User: The target is a Hedgehog/Intein (Hint) domain-containing protein from Roseovarius.

Target sequence: MKPALARQDARLPSLNVAEHQAGLLGGALIMTLDGEMRVSDLRPGSRVITRDSGMAVLRAVRHRRVTGRAVRIKASSLGHNRPERDATLPAGQPVLVRDWRAKALFGAEQALVPAERLVDGEFVTLHDNATMTLYELEFDTPHVLYVDGLEVASHLGNHTTT

Starting minibinder: QKIIIPGSMNVKQSRKESRSIVRRFLKKNEKNKKSERVKEVKKLYKDILKILKKIERAINEGDYEEEEKATIKFLRLFRKLYRIVEEDEEENQ

All structures and binding effects here are predictions, as none of these binders has been made or tested.

I'm curious whether E17R+F74Y is predicted to hold the target more firmly than the starting design does.

Model: No, less firmly. In binder helix 1, E17 rests against target K103; arginine keeps that contact and hydrogen-bonds to the target's G107 backbone. In helix 3, F74 touches target A104 and L105; tyrosine hydrogen-bonds to the A104 backbone but leaves L105. The new bonds may not repay the lost nonpolar contact, though neither change can be blamed alone.

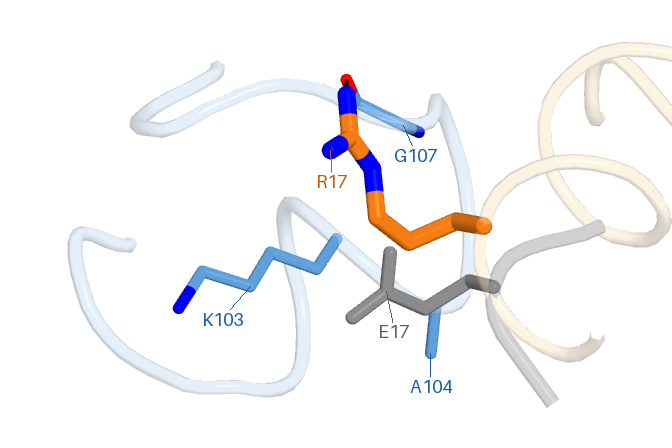
E17R near target K103, A104 and G107, with the old side chain gray, the new one orange and the target blue. The close-ups each come from a single predicted structure, whose polar contacts are dashed; the text follows the consensus of the predictions, so the two can differ.

User: Tell me whether the E17Q mutant gains or loses predicted affinity.

Model: It loses a great deal, and no reliable binding arrangement emerges. Glutamine removes the negative charge beside target K103, which may matter. Yet the glutamate forms no salt bridge there, so the contacts don't explain a loss this large.

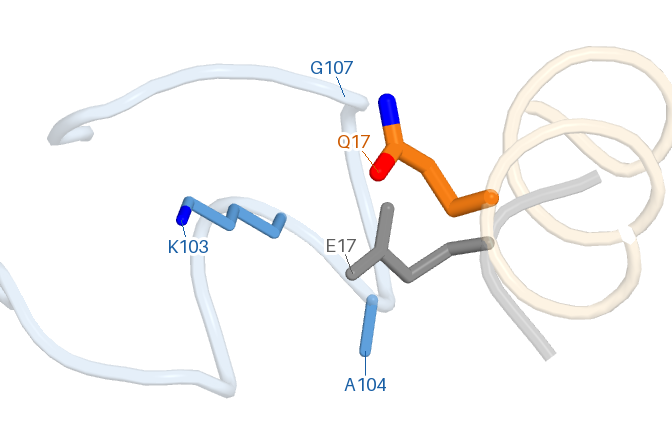
E17Q with target K103, A104 and G107.

User: Would E68L be expected to bind weaker or stronger than the starting design?

Model: Stronger, most likely. In binder helix 3, E68 forms a salt bridge with target R69 but sits near the like-charged E116. Leucine lies against target E116 and R117, probably relieving repulsion while covering their side-chain carbons. The binder shifts, and its I4 gains a backbone hydrogen bond with target L112. This becomes the best design so far.

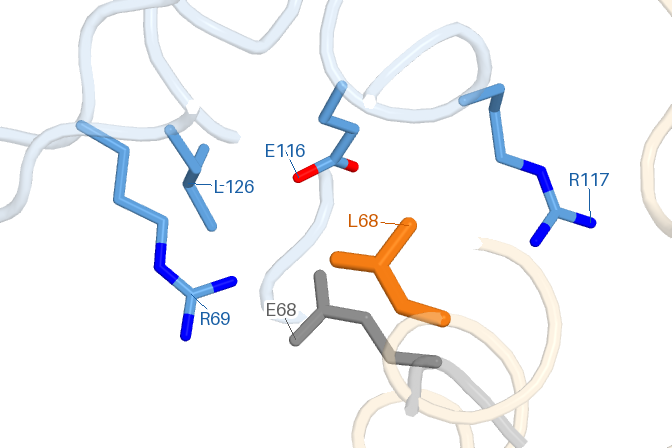
E68L among target R69, E116, R117 and L126.

User: Does adding S8K give a firmer predicted hold than the best design so far?

Model: No, about as firm, so it isn't kept. S8, in the binder's opening loop, only grazes target F106 and R117, and lysine grazes just F106. Neither seems to contribute much.

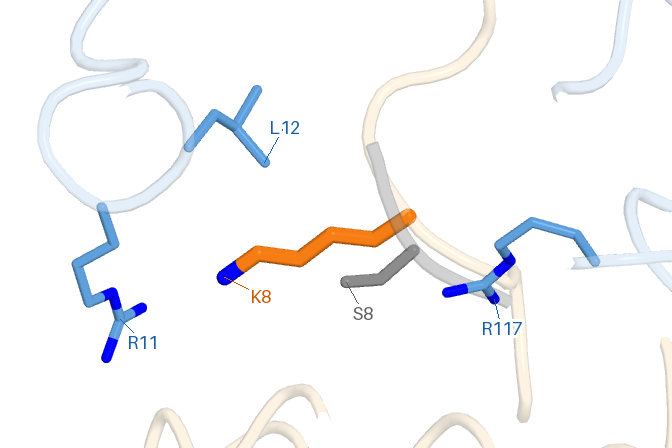
S8K near target R11, L12 and R117.

User: Does E65L+R79Y gain or lose predicted affinity?

Model: It loses heavily, and its placement on the target becomes uncertain. Both changes remove salt bridges from binder helix 3: E65 pairs with target R69, and R79 with target D120 while also lying against W100 and F123. Either loss could be responsible.

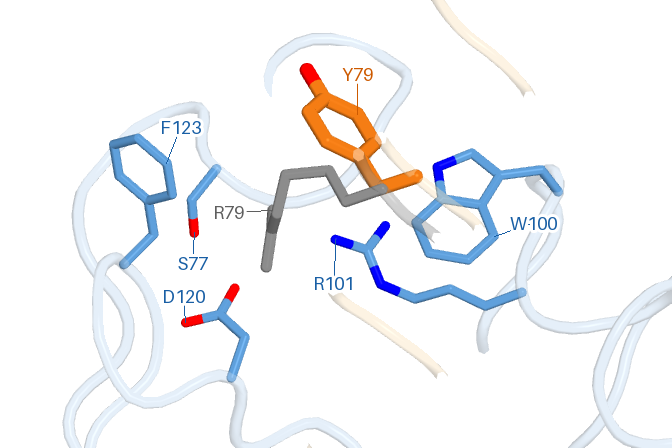
R79Y with target S77, W100, R101, D120 and F123.

User: Would L68I+F74N be expected to bind weaker or stronger?

Model: Much weaker, most likely, with no dependable fit. Isoleucine branches closer to the helix backbone than leucine and may sit poorly against target E116 and R117. Asparagine puts a small polar group where the binder's ring covers target A104 and L105. Their effects can't be separated.

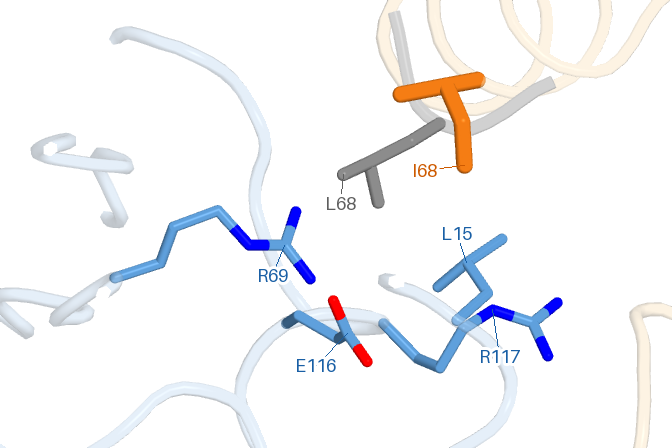
L68I beside target L15, R69, E116 and R117.

User: I'd like your view on whether S14Y tightens the predicted hold.

Model: No, it loosens it greatly, leaving no trustworthy model of the complex. S14, in binder helix 1, hydrogen-bonds to the backbone of target A104. A tyrosine ring is probably too bulky for such a close approach.

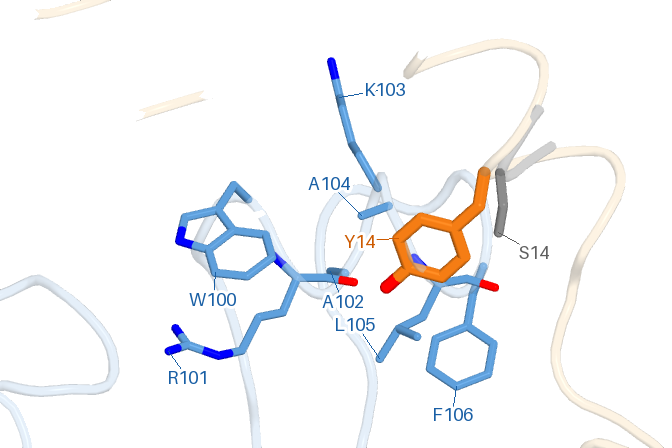
S14Y laid onto the earlier design's pose, beside target W100 through F106.

User: Tell me whether G7I+R83S gains or loses predicted affinity.

Model: Neither; it is about unchanged and isn't kept. Binder G7 brushes target R117, and isoleucine adds only glancing contact with R11 and L12. At position 83 in helix 3, neither arginine nor serine consistently reaches the target.

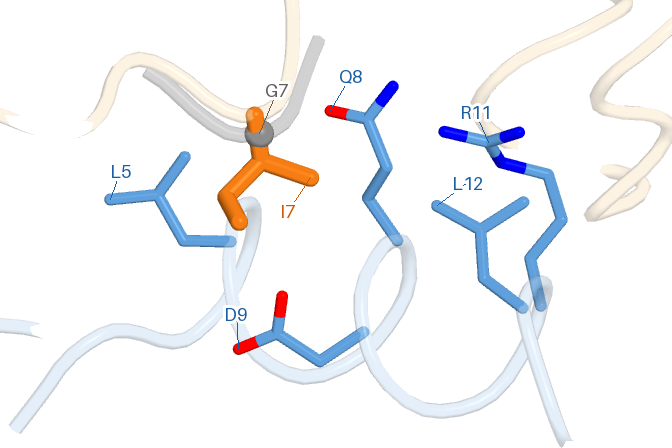
G7I near target L5, Q8, D9, R11 and L12.

User: Should I expect I3P+E67W to bind weaker or stronger?

Model: Much weaker, most likely. Proline in the binder's opening loop keeps I3's contacts with target L96 and L112. In helix 3, tryptophan trades E67's salt bridge with target R117 for nonpolar contact with L12, L15 and R117, while binder L68 loses touch with target E116 and R117. That disruption is a plausible cause, but proline's rigidity could also contribute.

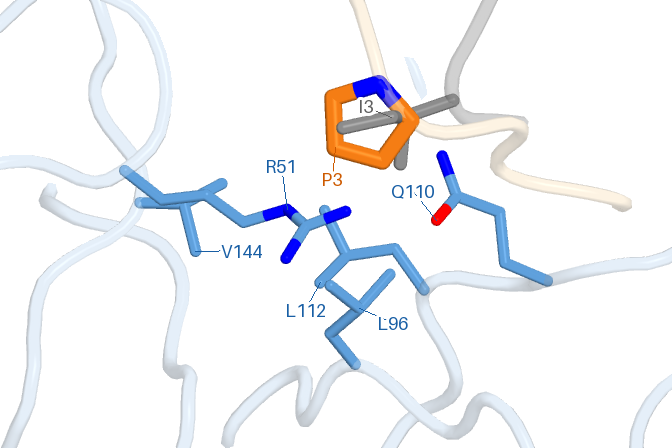
I3P among target R51, L96, Q110, L112 and V144.

User: Is R79Y alone predicted to hold the target more firmly than the best design so far?

Model: No, far less firmly. Binder R79's salt bridge with target D120 and its contacts with W100 and F123 disappear. The binder docks differently, with tyrosine against target L33, G54 and M55. Arginine's long, positively charged side chain seems to anchor the original site, and its loss could suffice to explain the E65L+R79Y result.

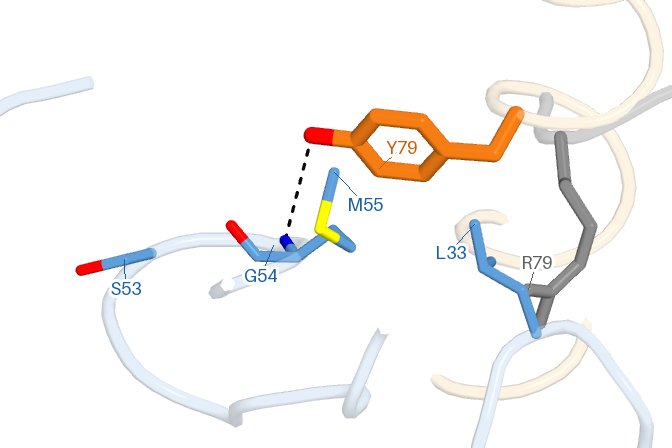
R79Y near target L33, S53, G54 and M55, with the old binder laid onto the new pose.

User: Does predicted affinity rise or fall with M9I+L68E?

Model: It falls. Isoleucine in the binder's opening loop touches target L105 as M9 does. Glutamate at 68 regains the salt bridge with target R69, but also the like-charge approach to E116, and binder Y64 and E65 lose their bonds to E116 and R69 respectively. Given the E68L result, the reversal is the likelier cause, though M9I may contribute.

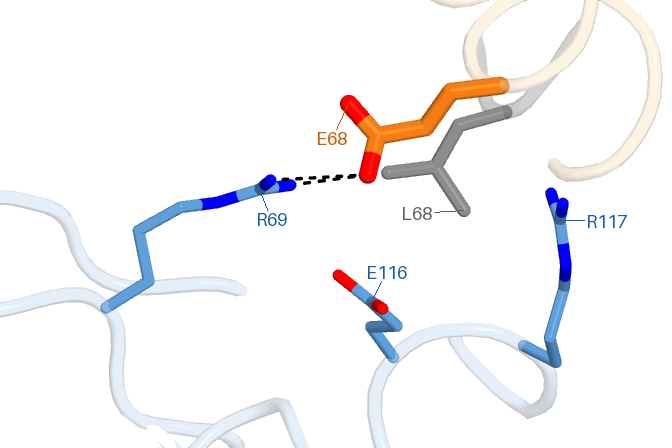
L68E beside target R69, E116 and R117.

User: Would I72S be expected to bind weaker or stronger?

Model: Stronger, most likely. I72, in binder helix 3, leans on target V119 and D120. Serine instead hydrogen-bonds to the V119 backbone, and binder R76 settles against target D120. A small polar side chain apparently suits this loop's accessible backbone better than a bulky hydrophobic one. The best design so far now carries E68L+I72S.

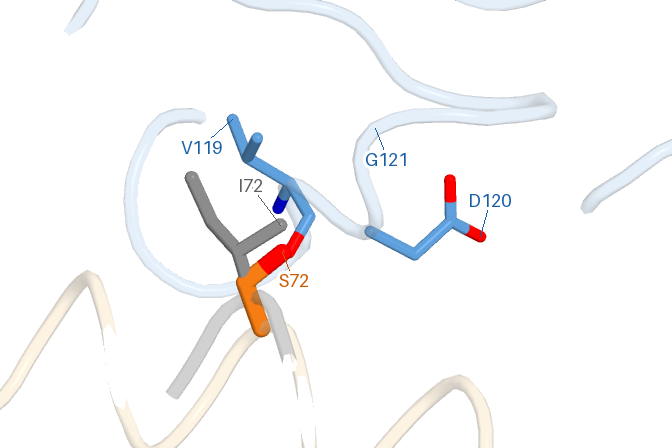
I72S against target V119, D120 and G121.

User: I'm curious whether G62A makes the predicted grip firmer.

Model: No, it is about as firm, and glycine stays. This position lies in a binder loop just before helix 3, where neither residue makes lasting contact with the target.

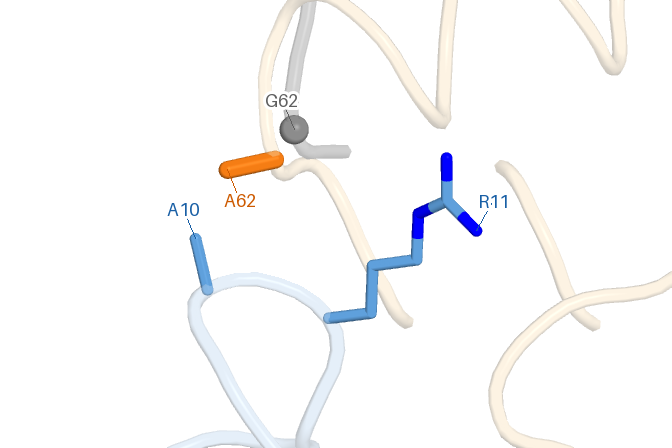
G62A near target A10 and R11.

User: Tell me whether G7N+Q13A gains or loses predicted affinity.

Model: It gains, and both changes join the best design so far. Binder N7 keeps the glycine's backbone hydrogen bond to target R117. In helix 1, Q13 rests on target F106 and G107, which alanine only skims. Binder I4 gains a backbone hydrogen bond with target Q110, so the opening loop may seat better, but neither change can take the credit alone.

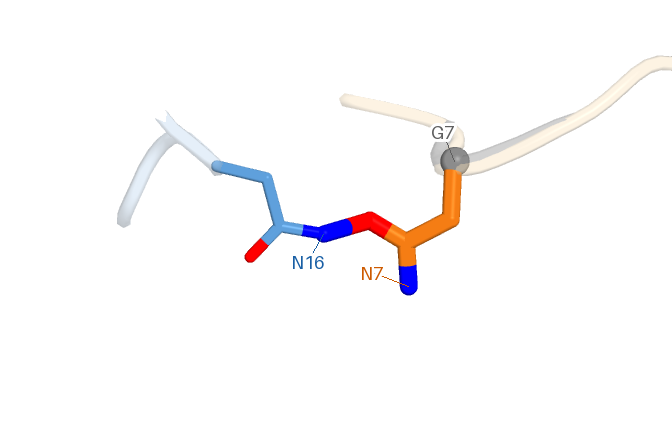
G7N near target N16.

User: Would L75F be expected to bind weaker or stronger?

Model: Much weaker, most likely. L75, in binder helix 3, nestles among target W100, L105 and L118. Phenylalanine keeps these contacts and also reaches R101 and D120, while binder R79 comes away from target W100. The ring probably overfills the hydrophobic pocket and disturbs its neighbor.

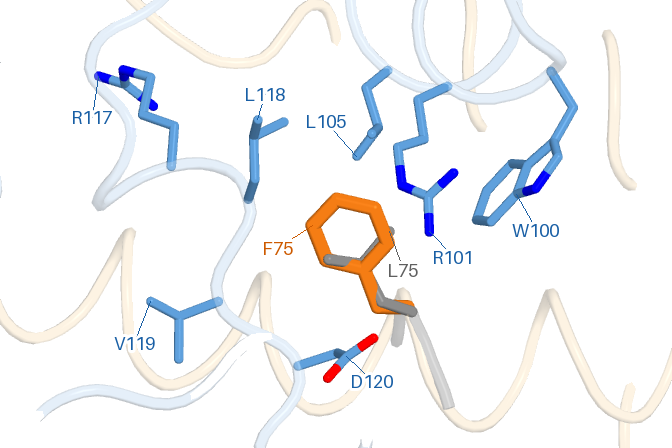
L75F among target W100, R101, L105 and R117 through D120.

User: Does L68F hold the target more firmly in the predictions?

Model: No, less firmly. Binder L68 lies against target E116 and R117; phenylalanine keeps E116 but swaps R117 for V119 and L126. The binder shifts, and its I3 leaves target L96 and Q110 for L112. Being hydrophobic seems insufficient here, as size and shape also count.

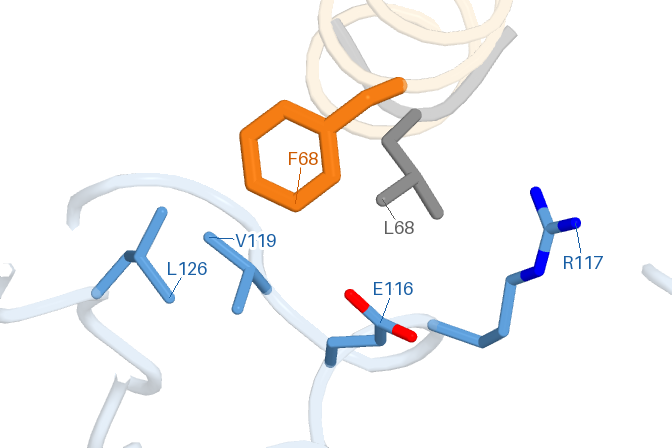
L68F beside target E116, R117, V119 and L126.

User: Does E65K gain or lose predicted affinity?

Model: Neither; it is about unchanged and isn't kept. E65, in binder helix 3, pairs with target R69, whereas lysine finds no regular partner. That salt bridge appears dispensable.

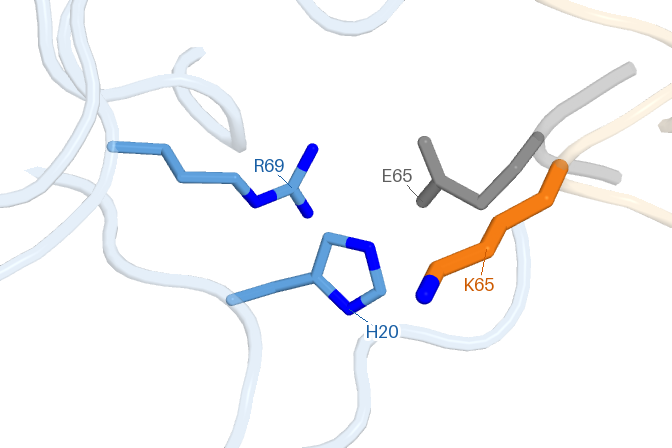
E65K near target H20 and R69.

User: Which design is best overall, and what does this target want from a binder?

Model: The best carries G7N+Q13A+E68L+I72S. It is predicted to bind far better than the starting design, with a confidently modelled interface.

Final sequence: QKIIIPNSMNVKASRKESRSIVRRFLKKNEKNKKSERVKEVKKLYKDILKILKKIERAINEGDYEEELKATSKFLRLFRKLYRIVEEDEEENQ

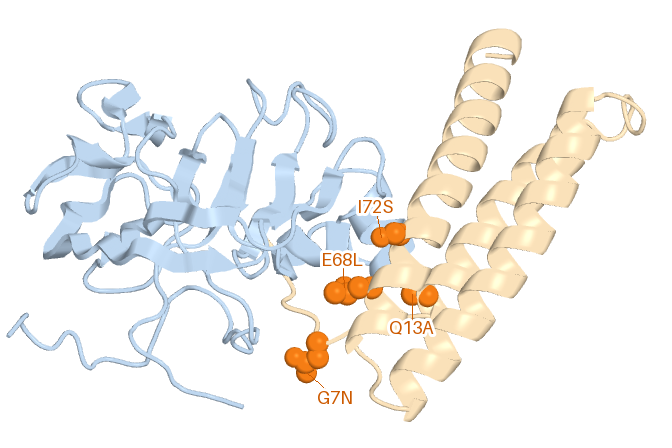
The final complex, with the target pale blue, the binder pale orange and side chains that differ from the start as orange spheres.

The predictions favor a hydrophobic center, with binder F74, L75, F78 and Y82 covering the patch formed by target W100, A104, L105 and L118. Position 75 prefers leucine to a larger ring. Around that center, they favor R79 pairing with target D120 and E122, a small hydrogen-bonding serine at 72 facing the V119 backbone, and leucine at 68 against E116 and R117. Binder E67 pairs with target R117 and seems worth keeping, though its only replacement comes with another change.

In binder helix 1, they favor a small S14 against the target's A104 backbone and glutamate at 17 beside K103. The opening loop adds backbone hydrogen bonds from I4 to target Q110 and L112 and from N10 to target L105, with N7 and A13 favored as a pair. Binder positions 8, 62, 65 and 83 appear tolerant of the changes tried.

The predictions argue against aromatic rings at binder positions 14, 68, 75 and 79, glutamine at 17, and a negative charge at 68 beside target E116. Here, extra contacts from a bigger side chain do not by themselves mean stronger predicted binding.